The binder covered a largely helical, methionine-rich surface of its target, a DUF305 domain-containing protein, along with parts of the adjoining loops. It was a 70-residue minibinder that presented two helices to this surface.

Target sequence: MKRRSVRWMGALAVASTLAVTGCTAGTTVTAPTPTQSAETFTSADVMFAMMMIPHHEQAVAMSDVLLGKDSIDTRVRELAEGIRAAQQPEIELMESWLDEWGMDEFGDMGRMTPGAGMMMSEMDMSALEDASGADAERVFLEEMIVHHEGAIQMSRALLEAGSNPDARVLAEEIIVDQTDEITLMRDLLTDY

Starting binder: LTIIEQIELRMAELRDELRVLYVEISHASDAGFDEVYDKIAVKITMYIALHALDKYLKWLDAGGKGPPPQ

In silico complex, binder last:
Amino acid sequence: MKRRSVRWMGALAVASTLAVTGCTAGTTVTAPTPTQSAETFTSADVMFAMMMIPHHEQAVAMSDVLLGKDSIDTRVRELAEGIRAAQQPEIELMESWLDEWGMDEFGDMGRMTPGAGMMMSEMDMSALEDASGADAERVFLEEMIVHHEGAIQMSRALLEAGSNPDARVLAEEIIVDQTDEITLMRDLLTDY
Amino acid sequence: LTIIEQIELRMAELRDELRVLYVEISHASDAGFDEVYDKIAVKITMYIALHALDKYLKWLDAGGKGPPPQ
């Protein structure tokens, strides 16, 4: 016995051409858009998490590289520690959103594409890895500023089109906190 | 293929298309970024709709007890 009478999913499949030439049966007219959009998400929310997770992972990796070096200025060390400490929980939060939304397969998308356009290239990571002392501090600060600017841009895109309230709160926090960190990094760079 | 299986096949195709577009956006110039971003957004929107429909049809096949999935 095959499945019972098939509902008119063909309406969606017809949008993709010929997914169903199917018979009609009693229809399941689904509810339209959810009433409380706070419990839903849009493509912008998924896209934010998909792109921001690997972006954050790279900031953590940059911070780990810097913190593994000898004789780093205390102010730069504390900044790198702060970035790592703030961004790791945010990765976990965004991963939990993708899981809750049934979109957890998108959490690994960026790990398959090293050097994405809003991220440091492999060459830039090598420059940080090879540098030492004050040169490593300068490279870290210069590259992290650009990296933070990418996060701010993604957060603004989320606020323009995203509807998930938790994602919007995080995007607002990223803009404020990372703008403040850029100011601090620019101040530190005056010593180099 | 059942209707549910056809939906799941299309969802798998969309994921493969998105992997290709993710590579493309990672190398996009400033001028090309928005076009690729919009392509990705459309395909994620399609995936979300198919995923919701997949969940709903599976709920119906199980007897439709309780509140419908979102």
């Amino acid at each position: 016995m095959k499945r019972r009478s098939v509902r008119w999913m063909g309406a969606l499949a017809v949008a993709s051409t010929l997914a169903v030439t199917g018979c009609t049966a009693g229809t399941t007219v689904t509810a339209p858009t959810p009433t409380q959009s706070a419990e839903t998400f849009t493509s912008a929310d998924v896209m934010f998490a998909m792109m921001m997770i690997p972006h954050h992972e790279q900031a953590v990796a940059m911070s780990d590289v810097l913190l593994g070096k000898d004789s780093i200025d205390t102010r730069v060390r504390e900044l790198a520690e702060g970035i790592r400490a703030a961004q790791q929980p945010e990765i976990e939060l965004m991963e939990s959103w993708l899981d809750e939304w049934g979109m957890d397969e998108f959490g690994d998308m960026g790990r398959m594409t090293p050097g994405a356009g809003m991220m440091m290239s492999e060459m830039d990571m090598s420059a940080l890895e090879d540098a030492s002392g004050a040169d490593a501090e300068r490279v870290f600060l210069e590259e992290m500023i650009v990296h933070h600017e990418g996060a701010i841009q993604m957060s603004r895109a989320l606020l323009e089109a995203g509807s998930n309230p938790d994602a919007r709160v995080l995007a607002e926090e990223i803009i404020v906190d990372q703008t403040d960190e850029i100011t601090l990094m620019r101040d530190l760079l005056t010593d180099y | 293929l059942t209707i549910i299986e056809q939906i799941e096949l299309r969802m798998a195709e969309l994921r493969d298309e998105l992997r290709v577009l993710y590579v493309e956006i990672s190398h996009a110039s400033d001028a090309g970024f928005d076009e690729v971003y919009d392509k990705i957004a459309v395909k994620i929107t399609m995936y979300i709709a198919l995923h919701a429909l997949d969940k709903y049809l599976k709920w119906l096949d199980a007897g439709g007890k309780g509140p419908p999935p979102q």

All structures and shifts in binding described here were computed, and none was checked by experiment. Each trial was built on the best design so far, called the incumbent, and compared with it.

## Trial 1: Y47->N

Y47->N versus the incumbent: predicted to be far weaker. From binder helix 2, Y47 had rested against target M103 and F106. The variant could not be placed reliably, but asparagine was probably too short and polar to replace a ring against these nonpolar side chains. Y47 stayed.

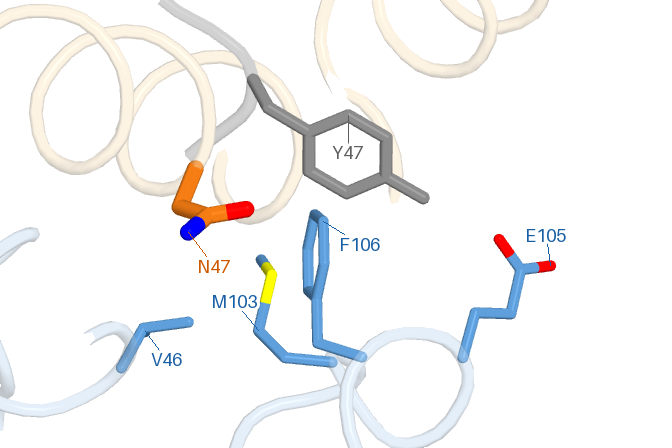
Y47->N laid onto the earlier pose, with the old side chain in gray, the new one in orange, and target V46, M103, E105 and F106 in blue. The close-ups each come from a single predicted structure, whose polar contacts are dashed; only those that persist from model to model count as bonds in the text.

## Trial 2: Y22->E

In a word, the prediction for Y22->E was worse, and by a wide margin. Y22, on binder helix 1, had nestled among target M50, M51, M109 and G110. No trustworthy pose emerged for the variant. Burying a charge among methionines is costly, which may explain the loss, and the change was dropped.

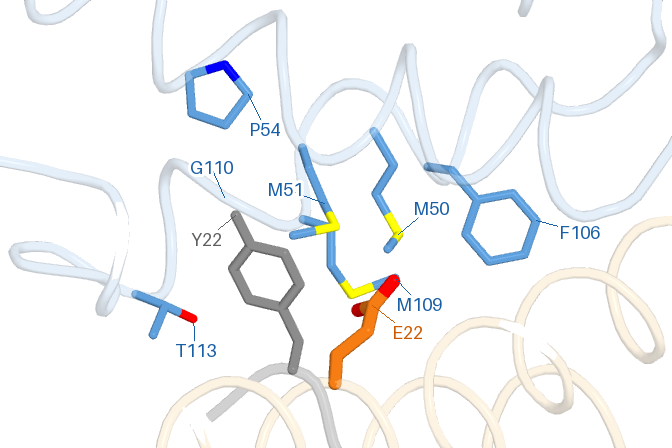
Y22->E laid onto the earlier pose, with target residues including M50, M51, M109 and G110.

## Trial 3: Y22->N

After Y22->N, the binder was expected to bind much more loosely. Its placement was again uncertain. Since asparagine is neutral, charge alone could not explain both results at this position; the likelier common cause was loss of the large ring that had lain against the target's methionines. Y22 was retained.

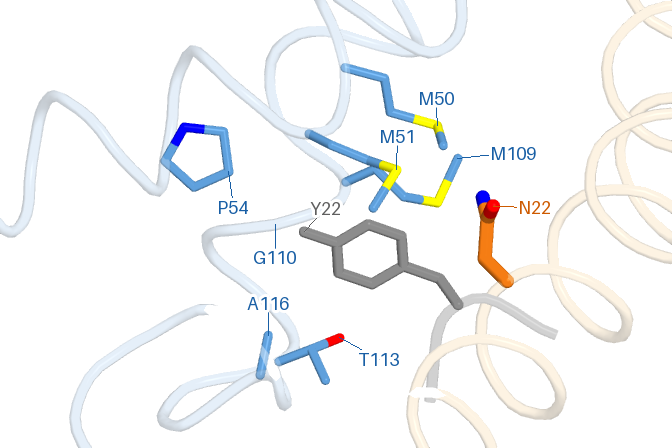
Y22->N laid onto the earlier pose, near target M50, M51, M109 and G110.

## Trial 4: L53->K

The binder bearing L53->K was predicted to stick about as well as the incumbent. Neither residue at this helix 2 position touched the target consistently. The pose shifted and binder T45 met target V14, with no evident benefit, so L53 stayed.

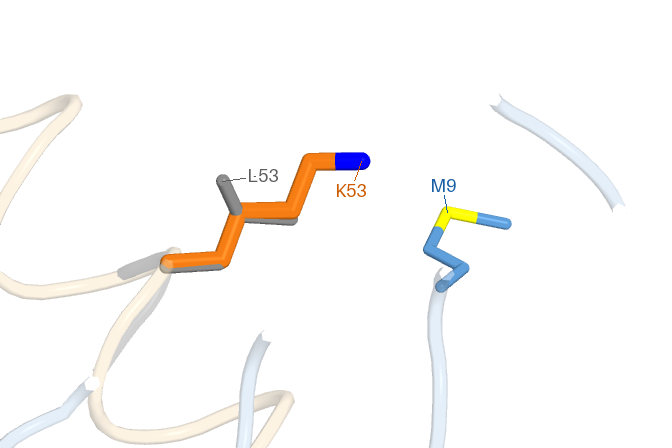
L53->K and target M9, with the old binder laid onto the new pose.

## Trial 5: D61->Q

D61->Q versus the incumbent: roughly equivalent in the prediction. Late in binder helix 2, neither side chain made a lasting target contact, which probably explains why removing the charge mattered little despite a shift in pose. The change was not kept.

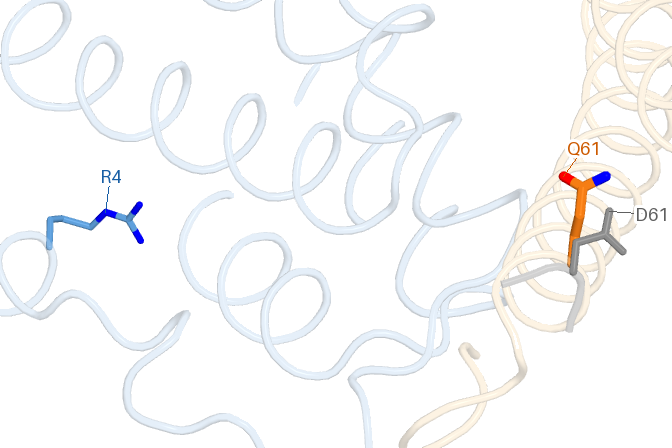
D61->Q, shown with target R4.

## Trial 6: Y56->G

The computed effect of Y56->G came down to one word: neutral. The pose moved, but this helix 2 position had no regular target partner before or after. Losing a tyrosine thus seemed to matter only where its ring lay against the target. The incumbent stood.

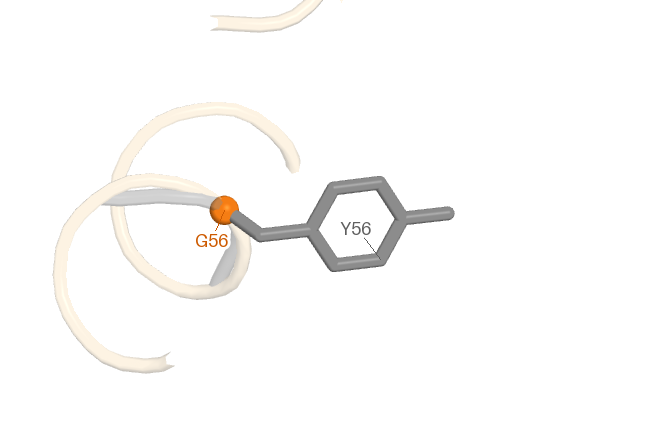
Y56->G, with the old binder laid onto the new pose and no target residue close enough to draw.

## Trial 7: I3->F

After I3->F, the binder was expected to bind much as before. Near the start of helix 1, neither isoleucine nor the larger ring engaged the target steadily, although the pose shifted. The extra nonpolar surface apparently had nothing to cover, and I3 stayed.

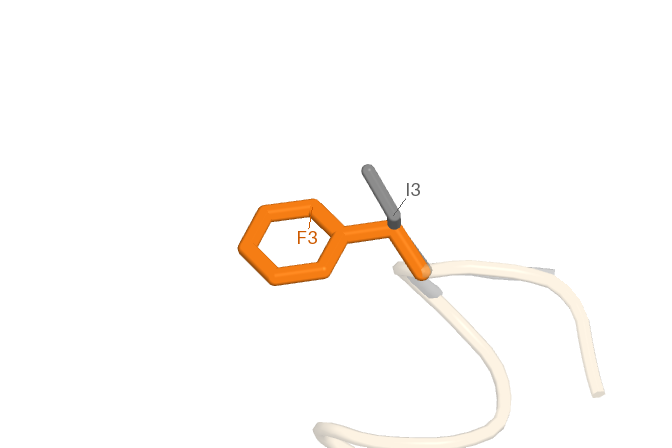
I3->F, with the old binder overlaid on the new pose and no target residue within drawing range.

## Trial 8: R19->Y

With R19->Y, the modelled binder held on about as well as the incumbent. R19, on binder helix 1, had leaned on target M109 and M112. Tyrosine kept both and added T113, while binder Y37 reached target W8 in a shifted pose. Arginine's carbon chain may already have supplied the packing that was useful here. R19 remained.

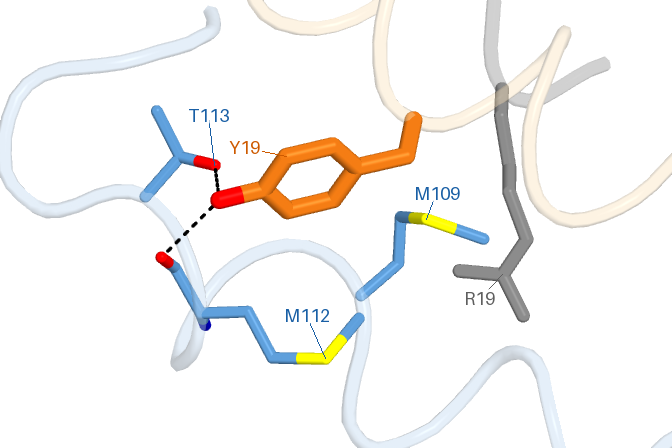
R19->Y beside target M109, M112 and T113.

## Trial 9: I40->V

I40->V against the incumbent: computed to be about equal. On binder helix 2, both residues touched target M47, though the pose moved. Valine is a carbon smaller but still branched and nonpolar, which evidently sufficed. The change was not adopted.

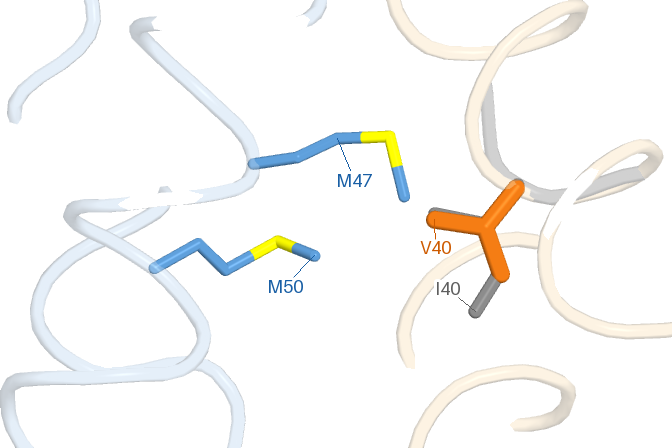
I40->V near target M47 and M50, with the old binder laid onto the new pose.

## Trial 10: Y47->Q + Y56->F

Summed up in a word, the prediction for Y47->Q + Y56->F was worse. On binder helix 2, Q47 still reached target M103 and F106, and position 56 still lacked a steady partner. In the shifted pose, binder R15 lost its packing and salt bridge with target E105, and binder Y22 traded target M50 for D108. Binder F33 gained target M51, and binder K43 hydrogen-bonded to the backbone of target M109.

Losing the ring at 47 was the likelier cause, given trials 1 and 6, but neither change was tested alone. Both were dropped.

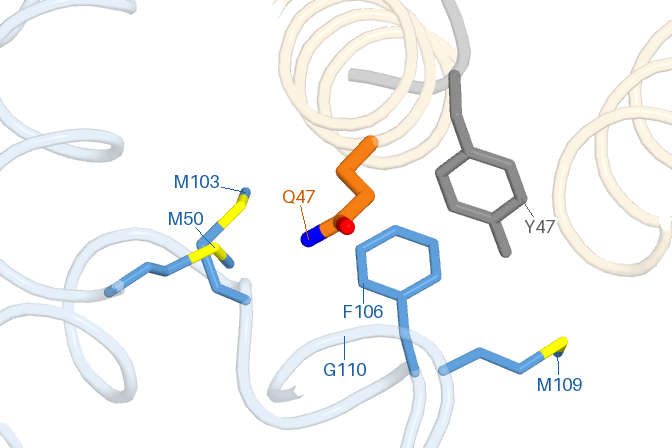
Y47->Q near target M50, M103 and F106, with the old binder laid onto the new pose.

## Trial 11: D61->E

After D61->E, predicted binding was essentially unchanged. The pose shifted, but the longer acid on helix 2 found no steady target contact, just as glutamine had found none. D61 stayed.

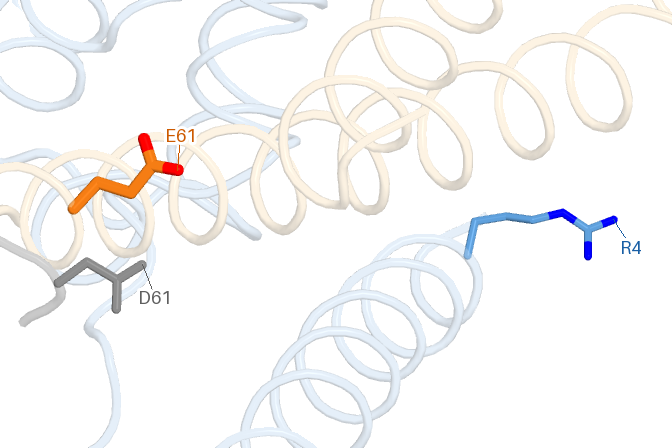
D61->E, shown with target R4.

## Trial 12: F33->W

The binder bearing F33->W was predicted to stick better than the incumbent. Early in binder helix 2, phenylalanine had touched target M118; tryptophan instead lay against M51, P114 and G115. As the pose shifted, binder R15, I25 and Y37 gained target F106, M112 and M51, respectively, while binder I48 lost target S43 and binder H51 lost target M103.

The broader ring plausibly suited the methionine and proline surfaces, though the repacking elsewhere may also have contributed. This variant became the incumbent.

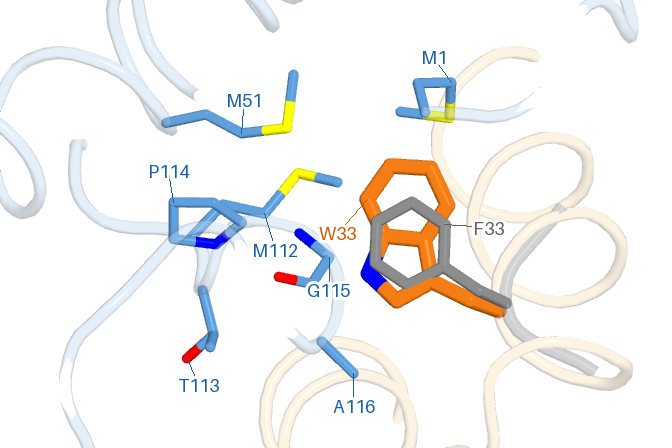
F33->W near target M51, P114 and G115, with the old binder laid onto the new pose.

## Trial 13: I40->M + I44->M

I40->M + I44->M versus the incumbent: predicted to be far stronger. The positions sat a turn apart on binder helix 2. Residue 40 kept target M47 and released M112, while residue 44 kept target S43, V46 and M47 and exchanged M50 for F106. The pose shifted, bringing binder Y22 and I25 onto target M51 and binder R19 onto target T113. Binder R15, I25 and W33 parted from target F106, M112 and M51, respectively.

Methionine is longer and more flexible than isoleucine and may have moulded better to this nonpolar surface. Neither change could be credited alone, and both were carried forward with W33.

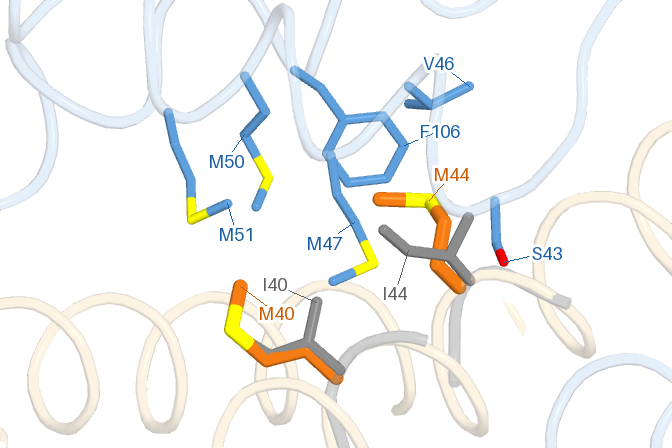
I40->M + I44->M near target S43, V46, M47 and F106, with the old binder laid onto the new pose.

## Trial 14: R19->K + M46->E

One word described the prediction for R19->K + M46->E: neutral. On binder helix 1, lysine kept target M109 and swapped T113 for M112, while binder V23 picked up target T113. Like arginine and tyrosine, lysine offers carbon surface for packing. Binder position 46, on helix 2, had no consistent target contact in either form. Neither change was kept.

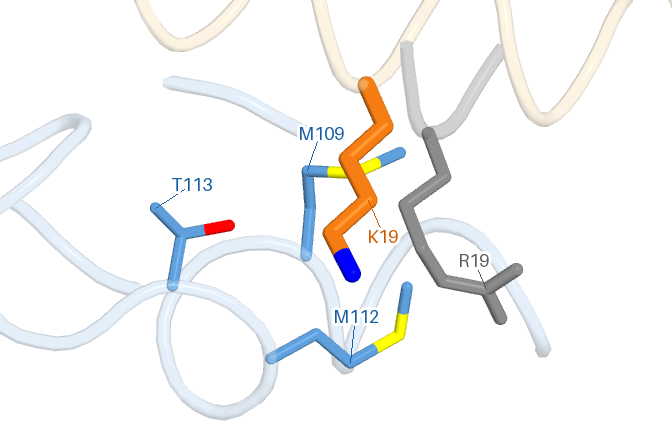
R19->K beside target M109, M112 and T113.

## Trial 15: S26->V + H51->K

After S26->V + H51->K, the binder was expected to bind about as before. Position 26, on helix 1, only grazed the target around A116 and M118 with either residue. On helix 2, K51 preserved histidine's hydrogen bond to the backbone of target G102 and its contact with M103, though not its packing against G102.

In the shifted pose, binder K51 formed a salt bridge with target E105 and binder Y47 touched that glutamate too, but binder R15 lost its own bridge to it. One ion pair may simply have replaced another. The incumbent remained.

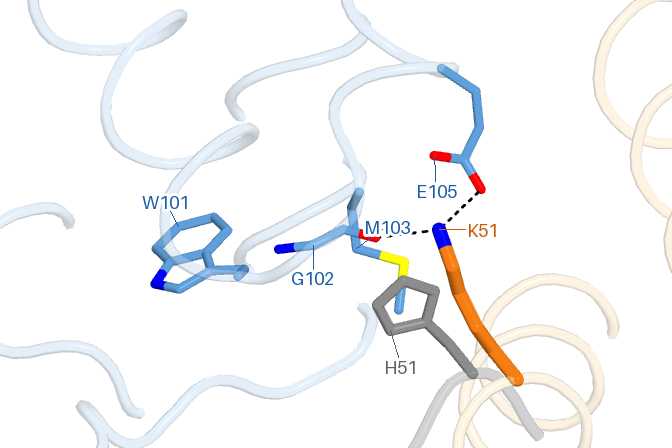
H51->K with target W101, G102, M103 and E105.

## Trial 16: D38->Q + M40->N

The binder bearing D38->Q + M40->N was predicted to stick far less well than the incumbent. On helix 2, position 38 had no steady target contact before or after. Binder M40 had pressed against target M47, whereas N40 met target M51 in a different pose. A polar amide probably suited the M47 site less well than isoleucine, valine or methionine had, although a contribution from D38->Q could not be excluded. Both changes were discarded.

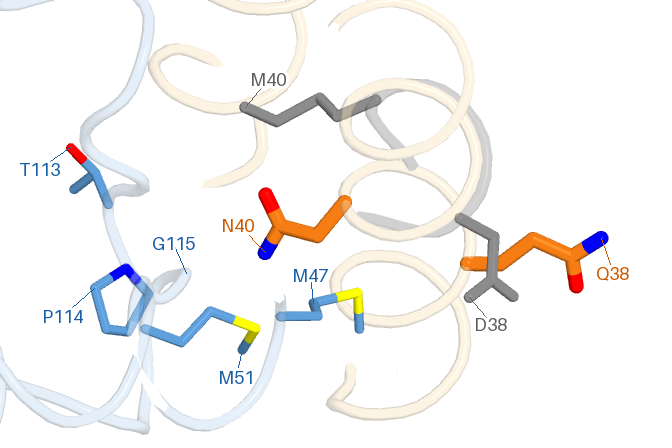
D38->Q + M40->N with target M47, M51, T113, P114 and G115, the old binder laid onto the new pose.

## The best design and what the target favored

The best design carried F33->W + I40->M + I44->M. It was predicted to bind far better than the start, and its interface was modelled with confidence.

Final binder: LTIIEQIELRMAELRDELRVLYVEISHASDAGWDEVYDKMAVKMTMYIALHALDKYLKWLDAGGKGPPPQ

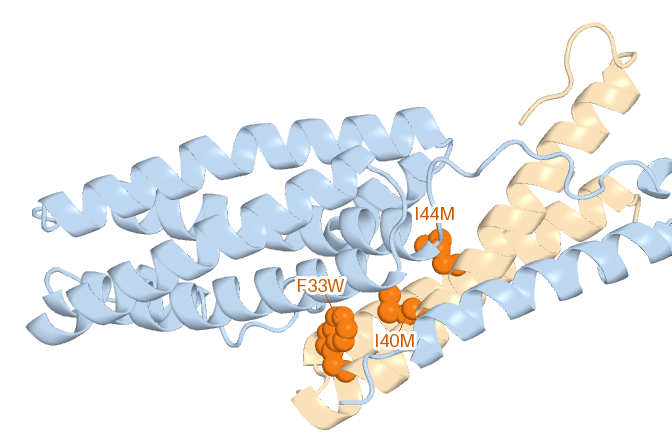
The whole final complex, with the target in pale blue, the binder in pale orange and side chains that differ from the start as orange spheres.

The predictions favored aromatic side chains around a flexible, nonpolar center. Binder Y22 covered target M51, M109, G110 and A116, while binder Y47 lay on target M103 and F106 and hydrogen-bonded to E105. Tryptophan was preferred to phenylalanine at binder position 33, although its partners depended on the pose and ended up being target Q153 and A157. In the center, the binder's M40 and M44 together outperformed isoleucines, both meeting target M47 and the latter also reaching F106.

Around these, binder L18, I25, Y37, A41 and I48 added packing, binder T45 hydrogen-bonded to target S43, and binder R15 paired with target E105; none was varied, so their importance remained untested. Binder position 19 tolerated other large side chains, and 51 accepted lysine within a paired change. Single changes at 3, 53, 56 and 61, which lacked steady target contacts, offered no gain.

For this target, the predictions favored keeping tyrosines at binder positions 22 and 47, tryptophan at 33, and methionines at 40 and 44. They argued against replacing either tyrosine with a smaller polar side chain, against an acid at 22, and probably against a polar residue at 40.